# Fitting a nanobody to an RNA ligase superfamily protein

How does a binder grip a surface crowded with lysines, arginines and histidines? Water already suits these groups, so covering them carries a cost that new interactions must repay. That is the problem posed by this site on a 2'-5' RNA ligase superfamily-domain-containing protein from leotiomyceta.

The target sequence, possibly one domain of the protein: MTTSNSHQSSSAPYTADKYARRADHHTPNTAQEEEDSYILALHTDPEHHKRVTALRTQYFPPKLNKLSAHIALFRALPGSHLATIEADISAAAEKQQSFPIATGKAYLLGHGVAIDANIPPARGIYNGLKEKWEDFLSKQDKSFKAHYTIQNKVEDGVPQRTLEELQKNFEGSQGQVDGLSLYRYDRGHWRHMRDFMFPR

The starting nanobody: ELQLVESGGGLVQAGGSLTVSCAASGRTFSKLEMGWSRQAPGKERELVAVIDGGGDIYYADTVKGRFTISRDNAKNTLYLQMNSLKPEDTAMYYCAAWYPLIDGLDYWGQGTQVTVSG

Folding the sequences together gives this model.
Amino acid sequence: MTTSNSHQSSSAPYTADKYARRADHHTPNTAQEEEDSYILALHTDPEHHKRVTALRTQYFPPKLNKLSAHIALFRALPGSHLATIEADISAAAEKQQSFPIATGKAYLLGHGVAIDANIPPARGIYNGLKEKWEDFLSKQDKSFKAHYTIQNKVEDGVPQRTLEELQKNFEGSQGQVDGLSLYRYDRGHWRHMRDFMFPR
Amino acid sequence: ELQLVESGGGLVQAGGSLTVSCAASGRTFSKLEMGWSRQAPGKERELVAVIDGGGDIYYADTVKGRFTISRDNAKNTLYLQMNSLKPEDTAMYYCAAWYPLIDGLDYWGQGTQVTVSG
């Protein structure tokens, strides 16, 4: 039993781990308690990628910004199914043609700002893979909303000012989605594993 | 679903030390980026310190050299050791967690009050 000058309490054990597992929206539905996590993101042409990454460089706190701009289709794919996942991604990519992408509206997200992306064909890719992976997907990965996060982890008020600045000054970006990229989450970083490029 | 519970706040004399803790429920603790923010009366919330799953650490300039963030993955617990406390450190201290690389999802505790007298 621990005591202090504060409002600490010692309490009876409870079933938090059971409920946390059931309620944890970001853990894949597999038998593994710990496993590598993988991210599947869209691959876009270099010029569009550069323009949206520049927003992140401008608005994400520099010391906390570890990534270029990205649109994730799946955010917590289980390493225990990696061979099947790679095969399914490869098959999906082989039958997809490149398609246009345009940025949409900026909006508040968490303690930051996101920008919508207009990419209707990405829904088809997502749905096809979700159908195959339904049994092991995390709860969060059973939904998809295409967007770029350009800001997070900032002080109160900053996101609203960023939103107003974007509405006045950001002219948007247009480009092509030309593939899919697979990453492994590796202790705070995304390690690029493989690109699955669409045929032209 | 992820729940964060802070503890260890209290009244401390200027120049003193205090450690606050944050217990997390959830099986993915070791993968979380975690941190501390604080909000003094009448001020905006300030990010104080962040530690990621790989051990990279950020401190706000206002606390660098005086505060130490650490985590114990076996106990699902985040710590903030605060030394050389000043009256301007008086604030509600909030534990925060972010799933790394997952957009816009952040979790906050209810806070623990730290009051520095003198």

All structures and binding changes here come from computer prediction, not from laboratory measurement. Numbering runs sequentially along each chain rather than by an antibody scheme. Each candidate is built on, and compared with, the best design so far, called the incumbent.

## Aspartate 103 to glutamate

Q: In the binder's third binding loop, CDR3, Asp103 rests against target Thr149. What does a longer acid do?

A: The substitution is predicted to be neutral and is not kept. Glu103 adds a salt bridge to target Arg56 and a hydrogen bond to target His70, perhaps offset by lost packing between binder Glu33 and target Lys153.

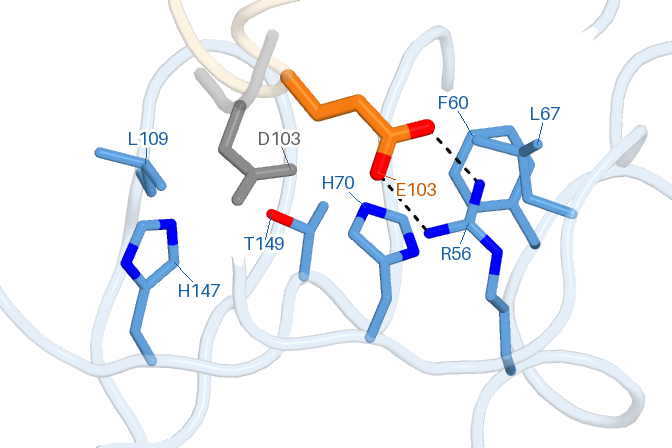
Aspartate 103 (gray) to glutamate (orange), with target Arg56, His70 and Thr149 (blue). In every panel, a dashed line is a polar contact in that particular model; the text follows the consensus of the predictions, so the two can differ.

## Glycine 26 to tryptophan, glutamate 33 to tryptophan

Q: In CDR1, Gly26 has no steady partner, while Glu33 forms a salt bridge with target Lys153. How do two large rings fare?

A: This candidate scores below the incumbent. Trp26 meets target His26, and Trp33 lies against target Leu64, Lys66, Lys153 and Gly188. Removing an acid beside two lysines may be the cost, though neither substitution is tested alone.

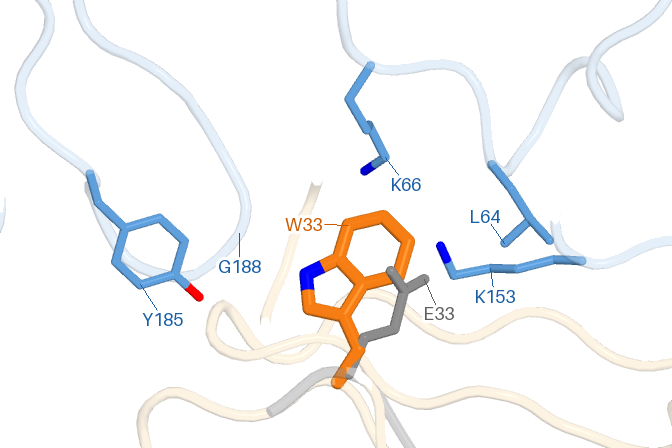
Glutamate 33 to tryptophan, with target Leu64, Lys66 and Lys153.

## Glycine 53 to valine

Q: Gly53 in CDR2 makes no lasting target contact. Does a side chain here matter?

A: Predicted binding is about unchanged. Val53 reaches target Arg187, but the binder shifts and its Arg27 and Lys31 lose hydrogen bonds, suggesting an even trade.

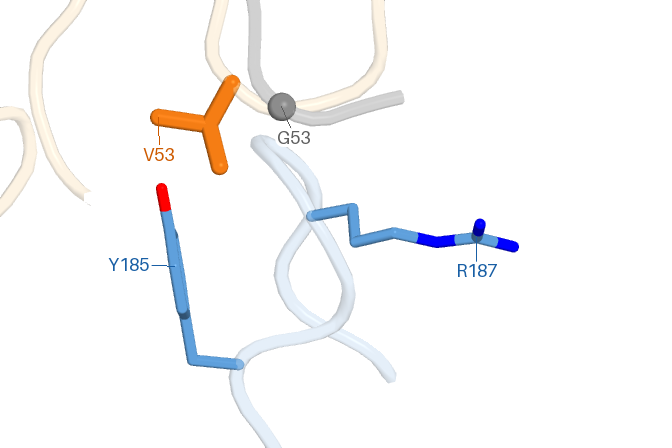
Glycine 53 to valine, with target Tyr185 and Arg187.

## Tryptophan 98 to leucine, glycine 104 to isoleucine

Q: In CDR3, Trp98 leans on target Lys153, and Gly104 grazes target Leu109, Gly110, Thr149 and Asn152. What if one shrinks and the other grows?

A: The predicted effect is strongly negative. The binder can no longer be placed reliably, so contacts offer no explanation. Losing the ring and crowding the glycine's space are both plausible causes.

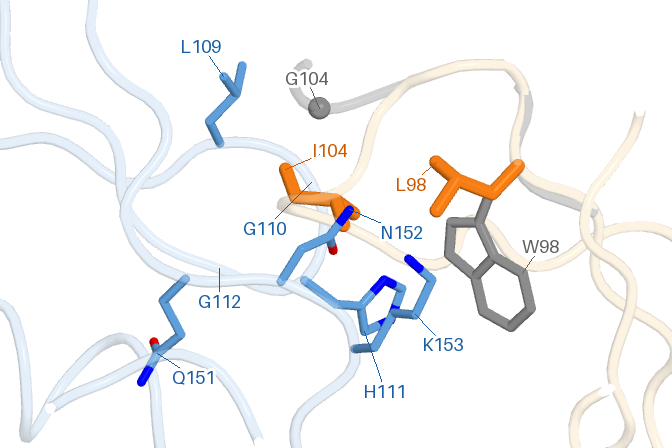
Tryptophan 98 to leucine and glycine 104 to isoleucine, overlaid on the incumbent's pose, with target Leu109, Asn152 and Lys153.

## Arginine 27 to threonine

Q: Arg27 in CDR1 touches target Thr27 and hydrogen-bonds to the backbone of target Gln32. What follows from shortening it?

A: The candidate scores level with the incumbent. The new threonine hydrogen-bonds to the target's Thr27, perhaps replacing what arginine supplied.

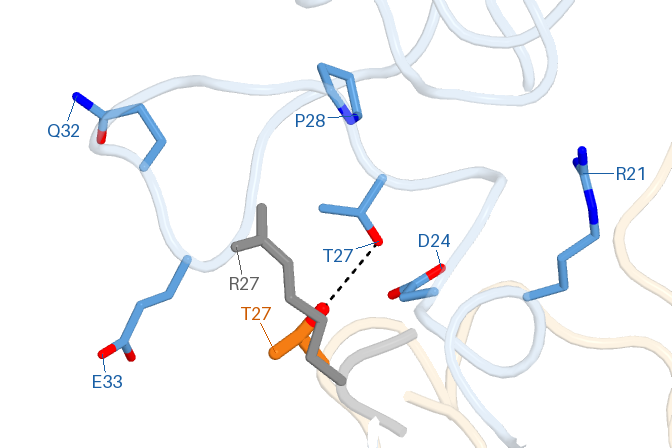
Arginine 27 to threonine, with target Thr27 and Gln32.

## Glycine 54 to tryptophan, isoleucine 102 to tryptophan

Q: Gly54 in CDR2 skims target Arg187, and Ile102 in CDR3 sits against target His26 and Arg75. What does added bulk bring?

A: The pair is predicted to be neutral. The binder moves, and Trp54 engages target Asp186, Arg187 and His189, while Trp102 finds no stable partner. Gains and losses may cancel.

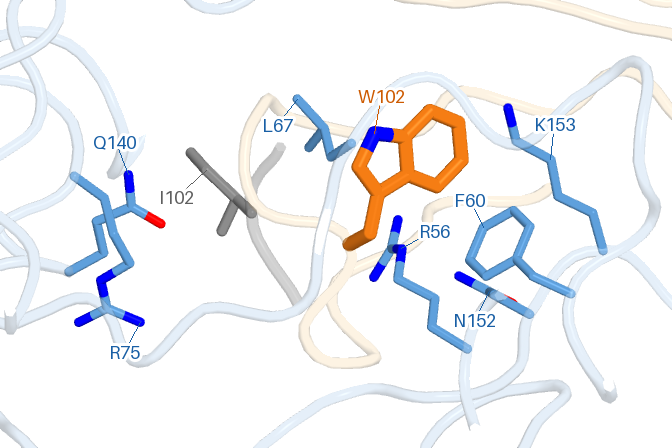
Isoleucine 102 to tryptophan, with target Arg75 and Gln140.

## Tyrosine 99 to aspartate, leucine 105 to glutamate

Q: In CDR3, Tyr99 contacts target His26, and Leu105 brushes target His26 and Gln140. How are two acids received?

A: Predicted binding hardly changes. The binder shifts and both acids make only glancing contact, so they probably stay solvated.

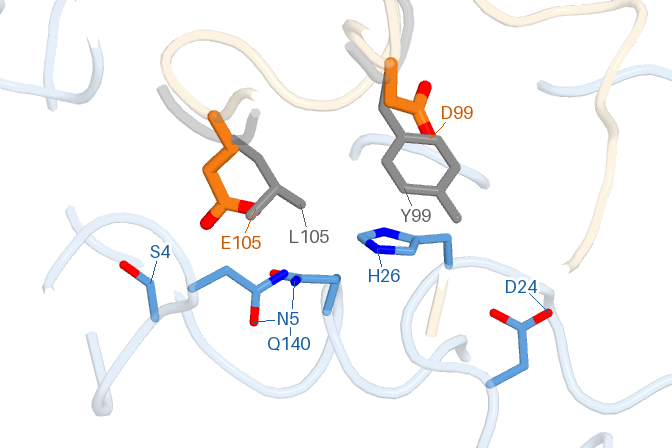
Tyrosine 99 to aspartate and leucine 105 to glutamate, with target His26 and Gln140.

## Glycine 53 to phenylalanine, aspartate 56 to serine

Q: In CDR2, Gly53 lacks a regular partner, and Asp56 pairs with target Lys66. What happens when a ring arrives and a charge leaves?

A: Together they are predicted to destabilize the complex. Phe53 meets target Arg187, but Ser56 cannot keep the salt bridge, and binder Lys31 stops packing against target Tyr185. Either substitution could be responsible.

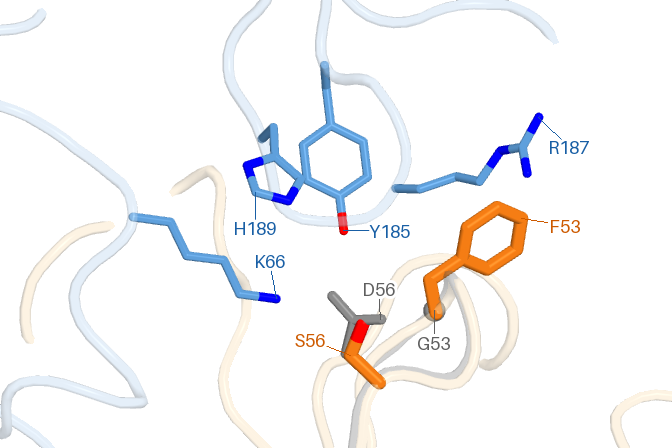
Glycine 53 to phenylalanine and aspartate 56 to serine, with target Lys66 and Arg187.

## Aspartate 106 to glutamate

Q: Asp106 in CDR3 hydrogen-bonds to target His111. Does one extra methylene make a difference?

A: It is predicted to boost binding, and this candidate replaces the starting design as incumbent. Glu106 hydrogen-bonds to both the side chain and backbone of target His111, and lies against it and neighboring Gly110. The extra reach likely fits the acid more closely to this loop.

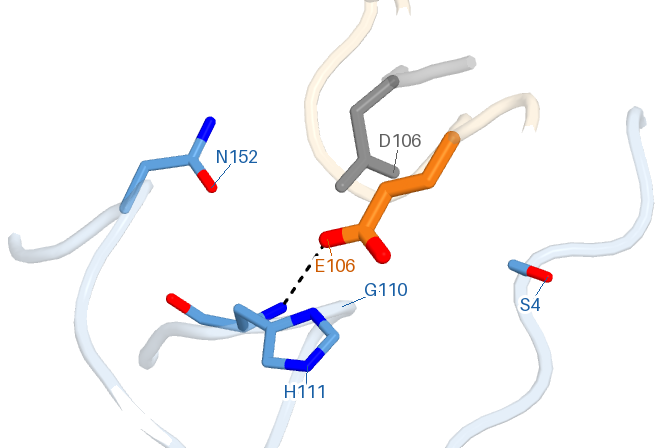
Aspartate 106 to glutamate, with target Gly110 and His111.

## Aspartate 103 to glutamate, alongside Glu106

Q: Binder Asp103 now both touches and hydrogen-bonds to target Thr149. How does lengthening it fare in this setting?

A: The predicted effect is again neutral, so aspartate stays. Glu103 reaches target Arg56 and Phe60, but packing lost elsewhere, including binder Leu101 against target Trp190, may balance that.

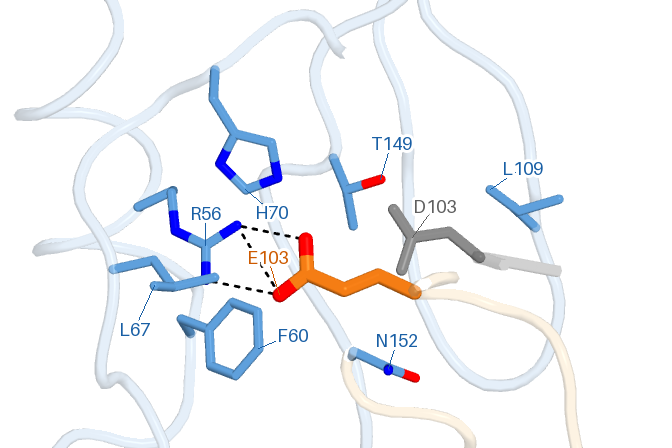
Aspartate 103 to glutamate, with target Arg56, Phe60 and Thr149.

## Isoleucine 102 to tyrosine, aspartate 103 to glutamate

Q: The incumbent's Ile102 rests on target Gln140, and its Asp103 on target Thr149. What if these neighbors change together?

A: The combination is predicted to be beneficial, and both are carried forward. Tyr102 spreads over target Arg75, Gln140 and His147, while Glu103 forms a salt bridge with target Arg56. Target Lys66 also exchanges binder Asp56 for binder Glu33. Since Glu103 alone is neutral, the substitution at 102 seems to contribute, by itself or in cooperation.

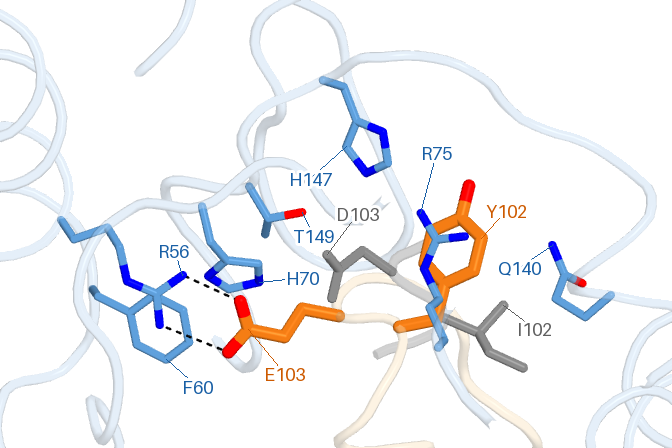
Isoleucine 102 to tyrosine and aspartate 103 to glutamate, with target Arg56, Arg75 and His147.

## Glutamate 106 to serine

Q: Binder Glu106 holds target Gly110 and His111. How does a small hydroxyl side chain compare?

A: Serine is predicted to diminish binding. It scarcely reaches target His111, and the binder shifts, supporting the inference that this position favors a long hydrogen-bond acceptor.

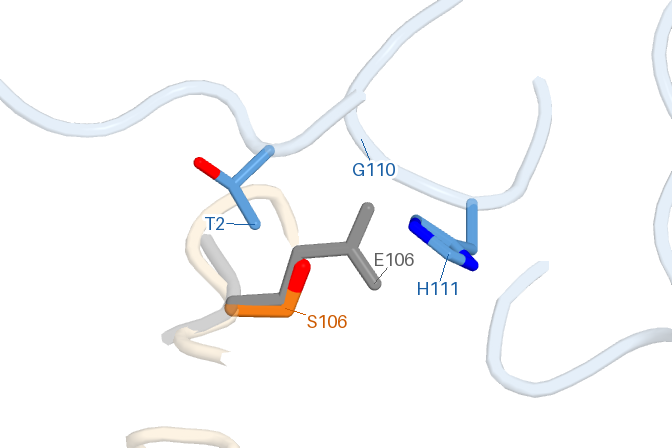
Glutamate 106 to serine, with target Gly110 and His111.

## Valine 50 to tyrosine

Q: Val50 in CDR2 nestles against target Leu64 and Lys153. What does a larger residue do here?

A: The predicted effect is negative. Tyr50 keeps the same partners, but target Lys66 switches back from binder Glu33 to Asp56, and binder Tyr102 leaves target His147. The ring may disturb the fit without adding a partner.

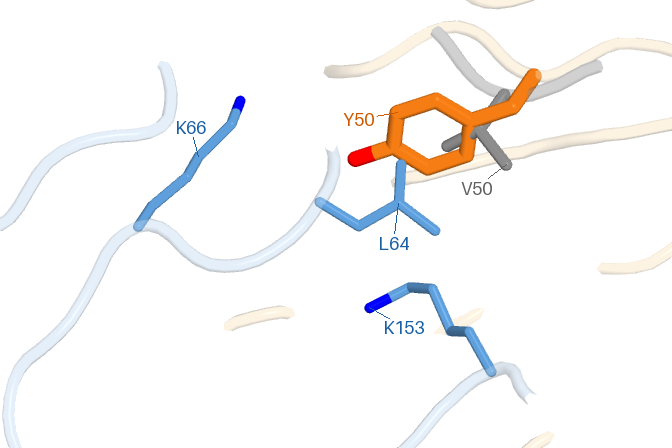
Valine 50 to tyrosine, with target Leu64, Lys66 and Lys153.

## Tyrosine 99 to aspartate, tyrosine 102 to arginine

Q: Binder Tyr99 touches target His26, and binder Tyr102 covers target Arg75, Gln140 and His147. What if both become charged?

A: The candidate scores about the same and is not adopted. Asp99 makes only faint contact, and Arg102 lies against target Arg75 despite their like charges. The contacts do not explain this tolerance, which cautions against treating the ring at 102 as essential.

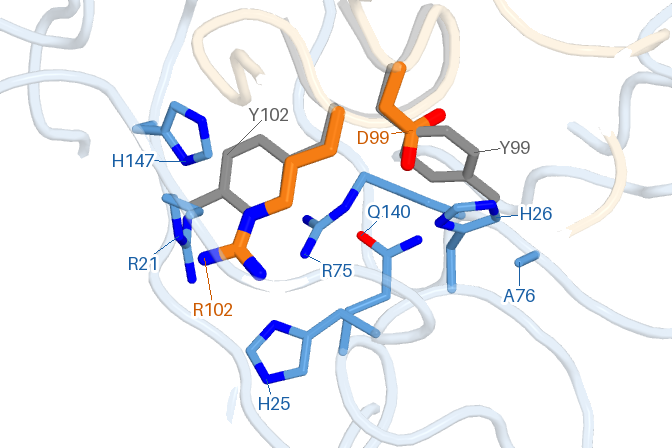
Tyrosine 99 to aspartate and tyrosine 102 to arginine, with target His26 and Arg75.

## Glycine 104 to leucine, glutamate 106 to tyrosine

Q: Binder Gly104 lightly contacts target Leu109, Gly110 and Asn152, and binder Glu106 hydrogen-bonds to target His111. How do bulkier, uncharged residues fare?

A: They are predicted to be severely deleterious. Leu104 meets target Leu109 and Tyr106 meets target His111, but the hydrogen bonds at 106 vanish, the binder moves, and its Glu103 loses target Arg56. Crowding and lost polar bonds may both contribute.

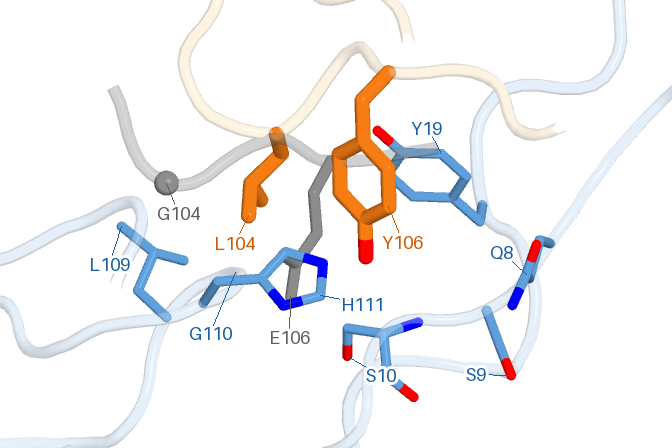
Glycine 104 to leucine and glutamate 106 to tyrosine, with target Leu109, Gly110 and His111.

## Leucine 32 to tyrosine, leucine 105 to isoleucine

Q: Leu32 in CDR1 has no consistent target contact, and Leu105 in CDR3 only brushes target His26 and Gln140. What comes of replacing both?

A: The pair is predicted to stabilize the complex and is kept. Tyr32 hydrogen-bonds to target Asp24, while Ile105 remains peripheral. The new hydroxyl is a plausible reason, but the two effects are not separated.

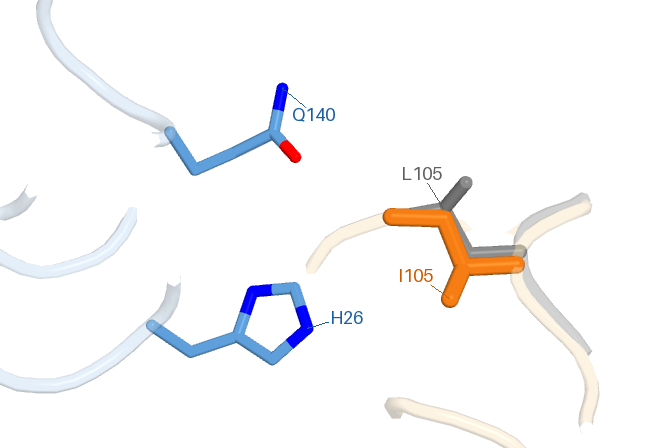
Leucine 105 to isoleucine, with target His26 and Gln140.

## What the predictions favor

The best design carries Tyr32, Tyr102, Glu103, Ile105 and Glu106. It scores far above the start, and its interface is confidently predicted.

Its sequence: ELQLVESGGGLVQAGGSLTVSCAASGRTFSKYEMGWSRQAPGKERELVAVIDGGGDIYYADTVKGRFTISRDNAKNTLYLQMNSLKPEDTAMYYCAAWYPLYEGIEYWGQGTQVTVSG

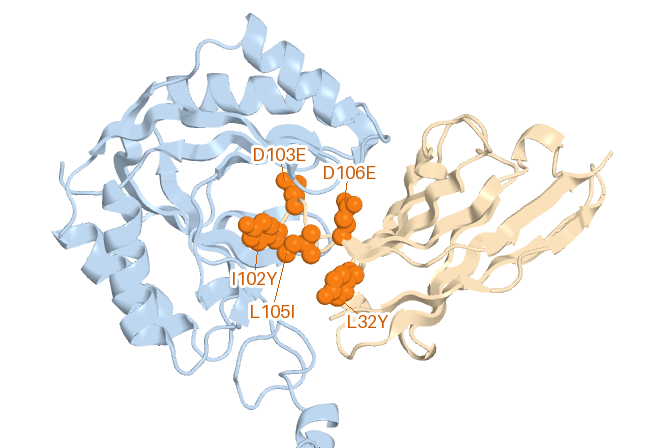
The final complex, with the target pale blue, the binder pale orange and side chains that differ from the start as orange spheres.

CDR3 carries much of the modelled interface. The clearest preference is for glutamate at 106, long enough to engage the side chain and backbone of target His111. Tyr102 and Glu103 are favored together, facing target Arg75 and Arg56 respectively. Nearby, binder Trp98 covers target Lys153, while the nonpolar Pro100 and Leu101, never varied, rest on target Tyr185.

Elsewhere, the favored binder offers acids at 33 and 52 to the target's lysines and a compact valine at 50 to target Leu64. Its Tyr32, tested only together with Ile105, hydrogen-bonds to target Asp24.

The predictions argue against serine at 106 and tyrosine at 50. They also suggest keeping glycine at 104 and the acids at 33 and 56, though that evidence comes from paired substitutions. Extra contacts alone are a poor guide, because a side chain that gains a partner often costs the binder another somewhere else.